How can a helical binder cover a patch of greasy and aromatic side chains while also satisfying the charges around it? That is the chemical problem posed by this site on a glyoxalase/fosfomycin resistance/dioxygenase domain-containing protein from seed plants. Its strands display tryptophan, leucine, methionine and valine, with arginine, aspartate and histidine nearby. Burying nonpolar surface is generally favorable, but a polar group taken out of water needs a new partner.

Target sequence: MRRRLCGLVLDLRVLLCASSSRRQAERWRPRMAAGAATATLRWVLQLHRDVPRAARFYAEGLDFSVNVCTLRWAELQSGPLKLALMHTNDSNIASQRVYSSMLSFTVPDINSTVSKLMALGAELDGPIKYEIHGKVAALRCIDGHMLGLYEPA

The starting design is a 70-residue minibinder: PSDKAYSDMTEEELLEEWAEFERDMDEEERRLRAAGDEEGLRELFKTMPLTYFMMGYGLEKIRERKRAEQ

In silico complex, binder last:
Amino acid sequence: MRRRLCGLVLDLRVLLCASSSRRQAERWRPRMAAGAATATLRWVLQLHRDVPRAARFYAEGLDFSVNVCTLRWAELQSGPLKLALMHTNDSNIASQRVYSSMLSFTVPDINSTVSKLMALGAELDGPIKYEIHGKVAALRCIDGHMLGLYEPA
Amino acid sequence: PSDKAYSDMTEEELLEEWAEFERDMDEEERRLRAAGDEEGLRELFKTMPLTYFMMGYGLEKIRERKRAEQ
């Protein structure tokens, strides 16, 4: 006797093993980490109304060190993790998708990485910017989360 | 604007560029808000962090170089 998964409150782990989620997992096979240059997570961005106050919150409350802090921007450090804080005057921070958290990476080849991510369902959010300081891009991943890419000069 | 990549600057030069960038961002945000340009504001806040990441990376490399020289 078989039940359909629709309309049942089943443990999601069981559904992943027995249904469409299992098929997706079986089609995707993680590769061994490459020995060559790879994308490196460098920053997690948060938006704040009061950047120095937020910097103090993390520094005093969670032992982040402060690399730089201005009224508009701070960069904090906890081990390998960098937390970036950017000023906004927006009163509805939590309701705006643009101001959610952003993961940002350094990459060895931004054009190749953008092509790969777009093939995986990401959308380039504006043009790749080419500057003397390097190349940068913003993307939205599959569920609309913002990603930053930086290829250093 | 400098002809150098950020990581090739001195720390003092980069911090001067940083301050100039922040003044430019304050002025541009003020202009866009006064004009009611919501599209321009969204674009500014999407692109602004990309420059900050470049400057922050440069600052890290400058400080690493200074520590290695000590």

All structures and binding effects here are computed, and none has been measured. Each variant is made from the running best and compared with it, and its substitutions are carried forward only if it does better.

Problem: What happens when F53W enlarges an aromatic ring on the binder's second helix?

Solution: Predicted binding is reduced. Binder Phe53 rests against target Trp43, Trp73, Met102 and Ser104, whereas the tryptophan variant cannot be placed reliably. The double ring may be too bulky for this space.

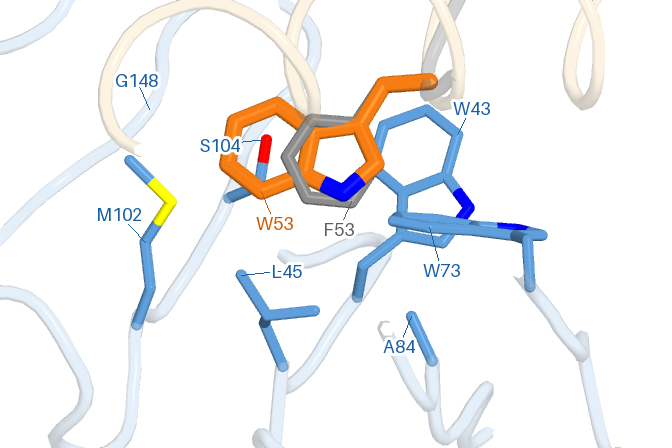
F53W is overlaid on the earlier pose, with the old side chain gray, the new one orange and target residues, including Trp43, Trp73 and Met102, blue. The close-ups each come from a single predicted structure, whose polar contacts are dashed; some don't hold up in repeat predictions, and the text doesn't count them.

Problem: How does the second helix respond to P49I?

Solution: The modelled interaction gets much weaker. Binder Pro49 nestles among target Leu45, Trp73 and Met86, and with isoleucine no dependable binding arrangement emerges. Although proline often disturbs helices, its compact ring may fit here where a branched chain cannot.

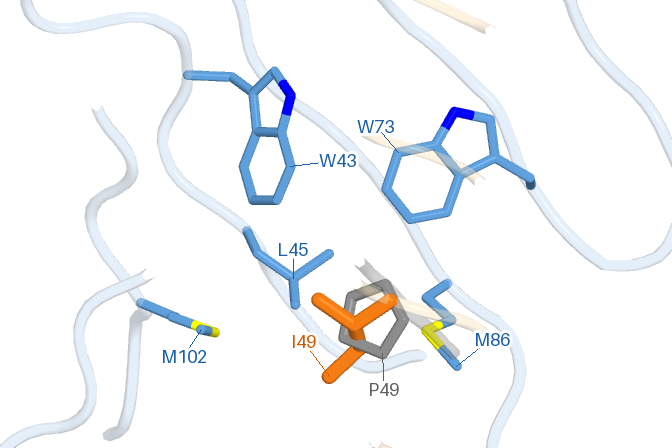
P49I is shown with target Leu45, Trp73 and Met86.

Problem: What does reversing a charge on the first helix with E22R do?

Solution: It is predicted to weaken binding greatly. Binder Glu22 hydrogen-bonds to target Thr70, and the variant's placement is uncertain. Arginine cannot accept a hydrogen bond as a carboxylate does, and it may also be repelled by nearby target Arg72.

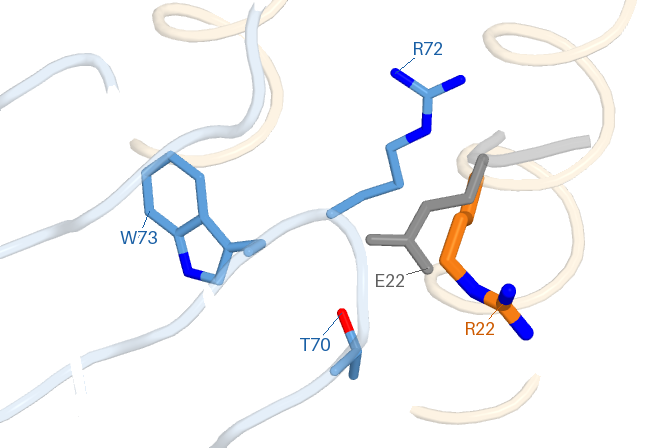
E22R appears beside target Thr70, Arg72 and Trp73.

Problem: How does F45L+M48R+F53M, all on the second helix, fare?

Solution: Predicted binding is essentially unchanged. Binder Leu45 trades target Thr88 for Leu47, Met86 and Tyr99, while binder Arg48 adds a hydrogen bond to the backbone of target His87. Binder Met53 reaches toward target Val136 and Tyr150. However, binder Met25 and Glu29 lose their hold on target Arg72, so gains and losses may cancel.

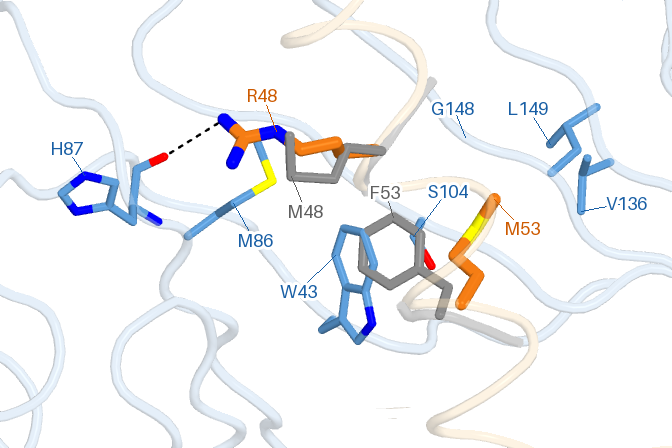
F53M and M48R are drawn with target Trp43, Met86, His87 and Val136.

Problem: What follows from A5P+P49A+F53H, which alters the binder's opening loop and second helix?

Solution: The variant performs about the same in silico. Binder Pro5 meets target Ile132, binder Ala49 touches target Met102, and binder His53 hydrogen-bonds to target Ser104 and Thr106. These contacts may offset the packing against target Trp73 lost at positions 49 and 53. Proline at 49 is evidently replaceable, at least in this combination.

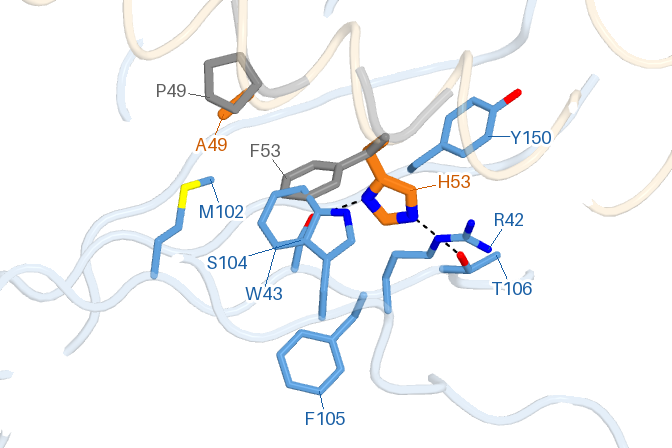
F53H and P49A are shown near target Met102, Ser104 and Thr106.

Problem: What is the effect of removing a second-helix side chain with Y52G?

Solution: The modelled interface deteriorates. Binder Tyr52 lies against target Trp73, which glycine hardly reaches, and the salt bridge from binder Glu60 to target Arg42 also disappears. Lost aromatic packing and a more flexible helix are both plausible causes.

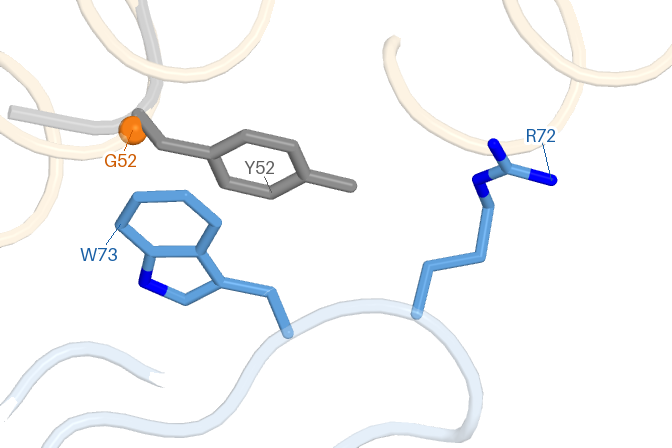
Y52G is pictured with target Arg72 and Trp73.

Problem: How does R42I, exchanging charge for hydrocarbon on the second helix, compare?

Solution: It is predicted to strengthen binding and becomes the running best. Binder Arg42 only grazes target Val98, whereas isoleucine settles against target Arg97. An arginine's carbon chain offers a packing surface, and removing a positive charge beside it probably helps too.

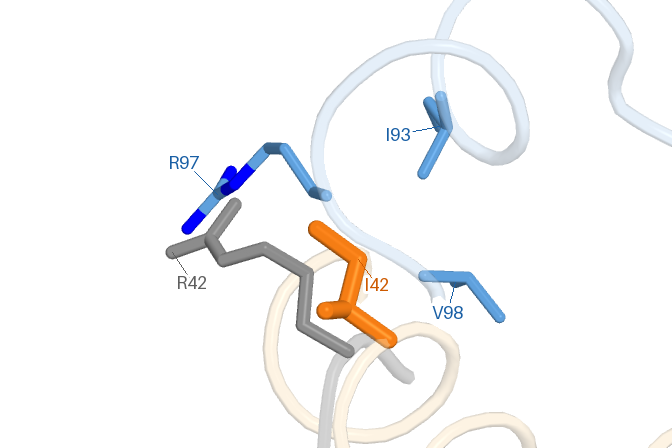
R42I is shown with target Ile93, Arg97 and Val98.

Problem: What does D3L, another exchange of charge for hydrocarbon, do in the opening loop?

Solution: Predicted binding stays about level, so the substitution is dropped. Both side chains merely brush target Ile132, and a new backbone hydrogen bond from binder Gly56 to target Arg42 brings no evident benefit. The leucine probably buries too little surface to matter.

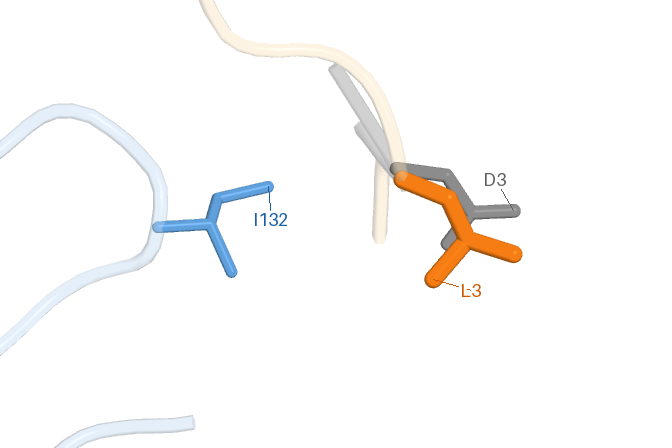
D3L appears near target Ile132.

Problem: What comes of R33L+F53M+R63G, spread across both helices?

Solution: This variant outperforms the running best in silico and replaces it. Binder Leu33 packs against target Asn89, which arginine scarcely touched. Binder Met53 keeps target Trp43 and Ser104 while exchanging Trp73 and Met102 for Val136, Gly148, Leu149 and Tyr150, as a flexible chain can. Binder Gly63 gives up a hydrogen bond to the backbone of target Asn67.

Elsewhere, binder Glu29 gains a hydrogen bond to target His87, and binder Glu38 a salt bridge to target Arg97. No single substitution can take the credit, especially as F53M also appeared in a neutral variant.

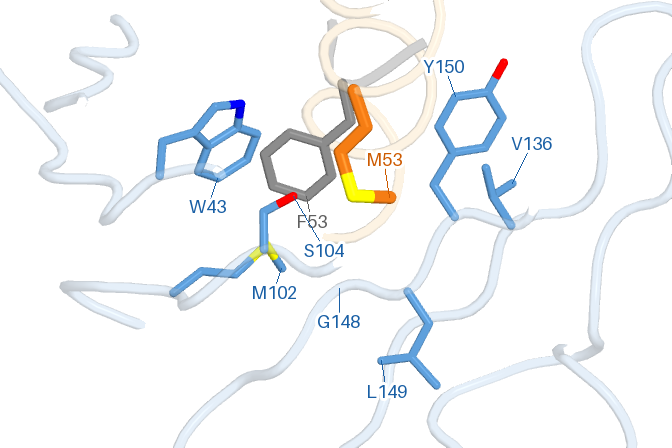
F53M is drawn among target Trp43, Ser104, Val136 and Tyr150.

Problem: How does the design respond to E29A+L33I+E60P, again involving both helices?

Solution: Predicted binding is sharply reduced, and no trustworthy pose remains. Binder Glu29 had paired with target Arg72, and binder Glu60 with target Arg42 and Lys82. Removing these charges is probably costly, though proline may also distort the helix, and the isoleucine's share is unknown.

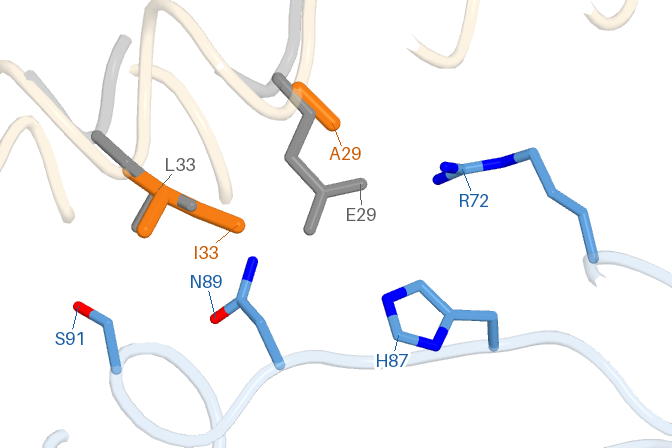
E29A and L33I are overlaid on the earlier pose near target Arg72, His87 and Asn89.

Problem: What does L41G do on the second helix?

Solution: The modelled interaction gets weaker. Neither residue makes much contact with the target, yet binder Lys46 loses its salt bridge to target Asp125, and binder Glu29 its bond to target His87. The effect seems indirect, with leucine perhaps steadying the fold that presents other side chains.

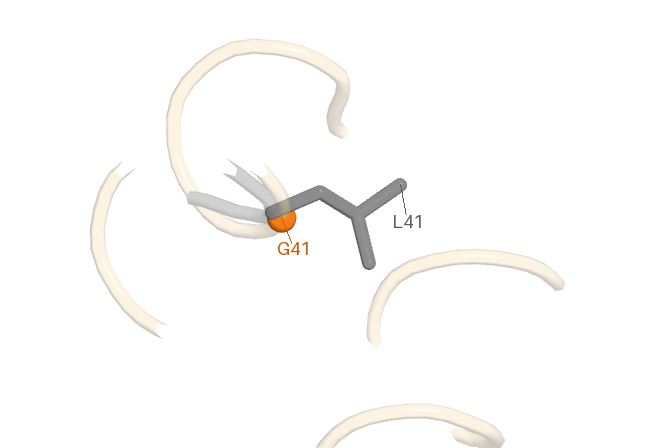
L41G is shown with the old binder laid onto the new pose and no target residue close enough to draw.

Problem: What happens when M25W puts a large ring on the first helix?

Solution: The variant underperforms badly in silico. Tryptophan keeps methionine's contact with target Arg72 and adds target Met86, while binder Glu29 loses its bond to target His87. Crowding is possible, but the contacts do not explain so large a drop.

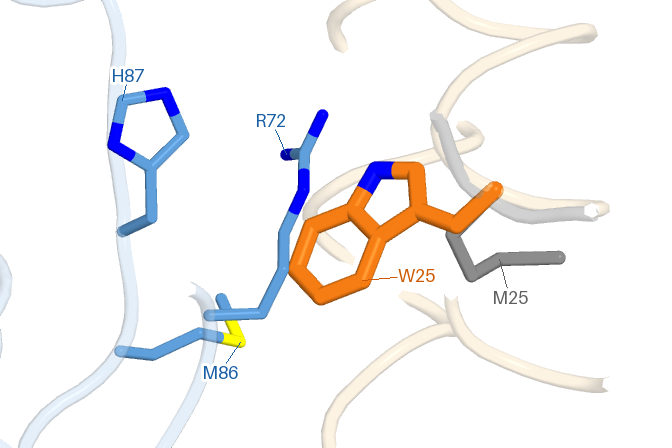
M25W is pictured with target Arg72, Met86 and His87.

Problem: How does Y6Q+E38W+P49V, in the opening loop and second helix, turn out?

Solution: The modelled interface deteriorates severely. Binder Gln6 gains a hydrogen bond to target Tyr150 but loses the backbone bond to target His133. Binder Trp38 touches target Ser91 in place of the salt bridge to target Arg97, and binder Val49 lacks proline's contact with target Leu45. Any of these losses could contribute.

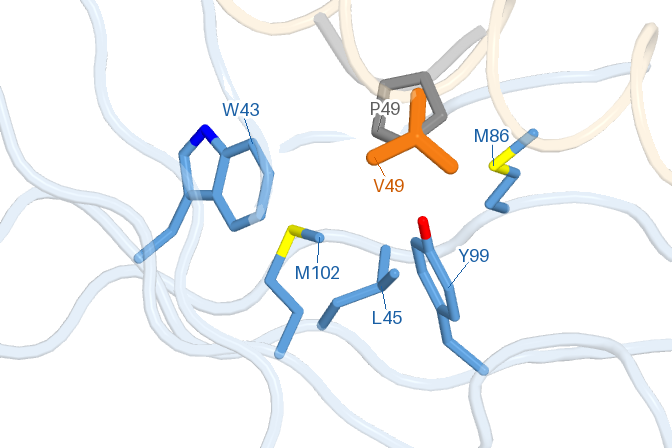
P49V is shown among target Leu45, Met86 and Met102.

Problem: What does the loop substitution Y6D do by itself?

Solution: It is predicted to weaken binding markedly. Like tyrosine, aspartate touches and hydrogen-bonds to target His133. However, binder Met54 parts from that histidine, and binder Glu38 from target Arg97. A small, charged side chain may be a poor stand-in for a broad ring against this target loop.

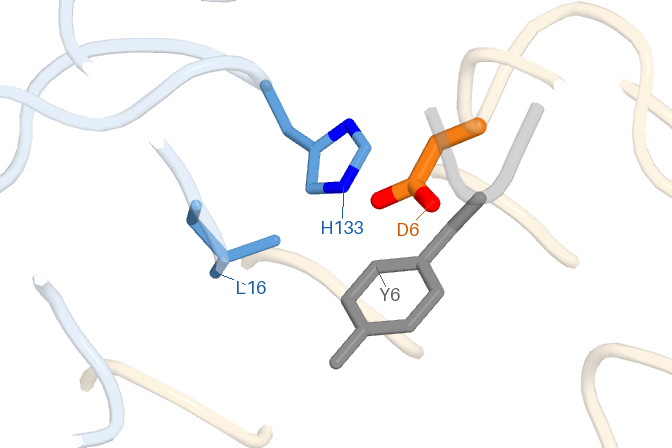
Y6D appears with target Leu16 and His133, with the old binder laid onto the new pose.

Problem: What results from adding bulk to the second helix with L50W?

Solution: Predicted binding is reduced. Binder Leu50 contacts target Val136, and tryptophan extends this to target Met102, Ala137, Ala138 and Gly148. Meanwhile, the binder's polar links to target His87, Arg97 and Tyr99 vanish. The ring may win local packing by displacing the rest of the interface.

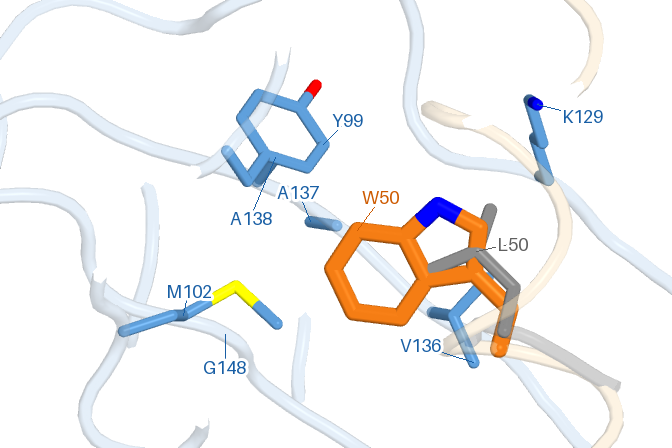
L50W is drawn near target Met102, Val136 and Ala138, with the old binder laid onto the new pose.

Problem: How does Y6N, placing a neutral amide in the opening loop, compare?

Solution: The modelled interaction gets far weaker. Asparagine preserves the packing and backbone bond with target His133, although binder Met53 loses target Val136 and binder Tyr57 loses target Thr106. Every variant with a smaller polar residue here has done much worse, suggesting that tyrosine's size or aromatic face matters.

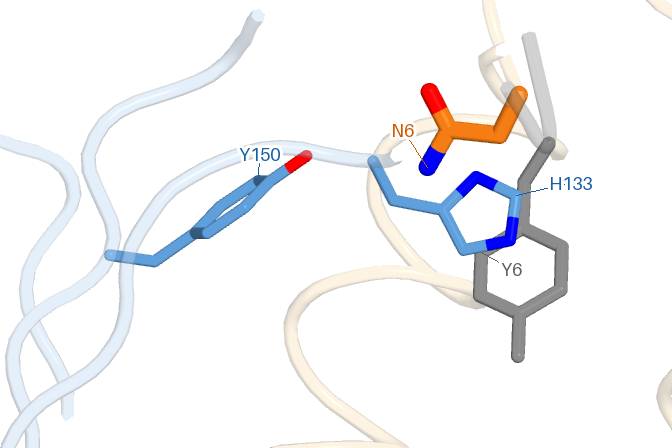
Y6N is shown beside target His133 and Tyr150.

Problem: What does E22P+K46R+E60D do across the two helices?

Solution: It underperforms by a wide margin in silico, with no reliable placement. Proline removes the carboxylate that bonded to target Thr70 and may bend the first helix. The other substitutions preserve charge but change reach, which could disturb salt bridges to target Asp125, Arg42 and Lys82. Their effects cannot be separated.

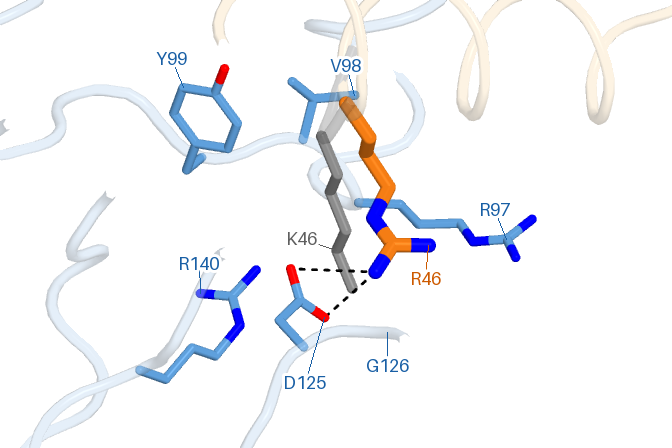
K46R is pictured with target Tyr99, Asp125 and Arg140.

Problem: What if K46F places an aromatic ring on the second helix?

Solution: The substitution is predicted to weaken binding. Binder Lys46 forms a salt bridge with target Asp125 despite sitting near positive target Arg140. Phenylalanine lies against both and against target Tyr99, but that packing and the relief from repulsion apparently do not repay the lost ion pair.

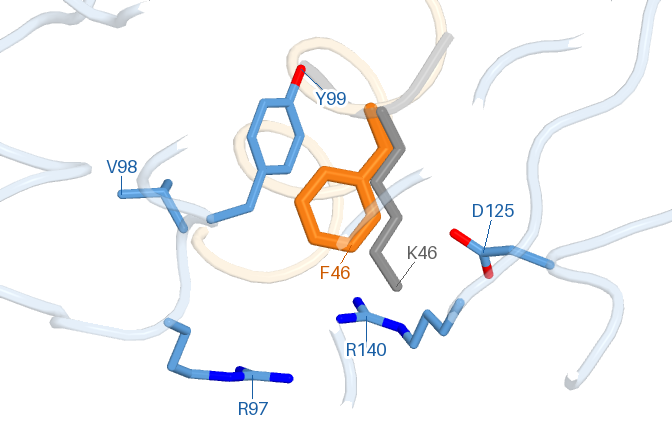
K46F appears among target Tyr99, Asp125 and Arg140.

Problem: How does F45M, exchanging a ring for a flexible chain on the second helix, fare?

Solution: The modelled interface improves, making this the running best. Binder Met45 retains phenylalanine's contact with target Thr88 and backbone bond to target Tyr99, and adds target Leu47, Met86 and Val98. Methionine seems to follow this uneven nonpolar surface well enough to outweigh the lost bond between binder Glu29 and target His87.

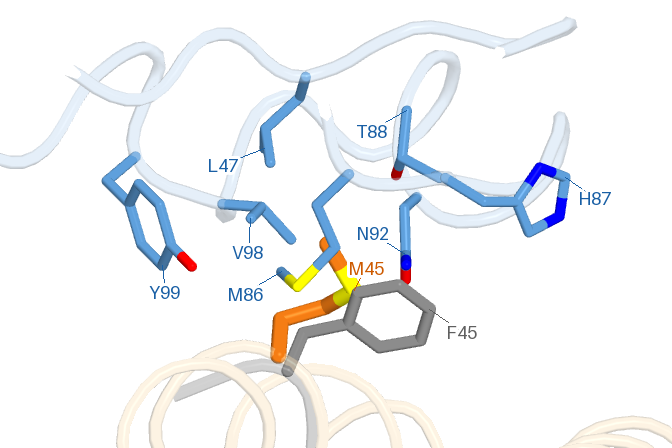
F45M is shown with target Leu47, Met86, Thr88 and Val98.

The overall best design carries R33L+R42I+F45M+F53M+R63G. Its predicted binding is far better than that of the starting design, and its interface is modelled with confidence.

Final sequence: PSDKAYSDMTEEELLEEWAEFERDMDEEERRLLAAGDEEGLIELMKTMPLTYMMMGYGLEKIGERKRAEQ

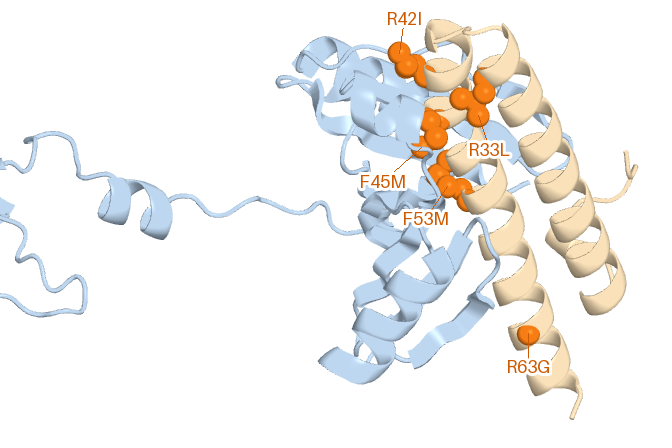
The whole final complex has the target in pale blue and the binder in pale orange, with side chains that differ from the start as orange spheres.

For this target, the predictions favor a close-fitting nonpolar center on the binder's second helix. Methionine suits position 45, against target Leu47 and Met86, with compact proline at 49, leucine at 50 and tyrosine at 52, against target Trp73. Isoleucine at 42 is preferred to arginine beside target Arg97. Methionine fits at 53, though its own contribution was never isolated. In the opening loop, tyrosine at 6 is favored against target His133.

Around that center, the predictions favor complementary polar groups: binder Glu22 for target Thr70, binder Asp26 and Glu29 for target Arg72, binder Glu38 and Glu39 for target Arg97, binder Lys46 for target Asp125, and binder Glu60 for target Arg42 and Lys82. Of these, only positions 22 and 46 were changed alone.

The predictions disfavor tryptophan at binder positions 25, 50 and 53, isoleucine at 49, glycine at 41 and 52, arginine at 22 and small polar residues at 6. New helical prolines are also suspect, though they appeared only in combinations. Extra packing is favored mainly when it leaves the surrounding salt bridges in place.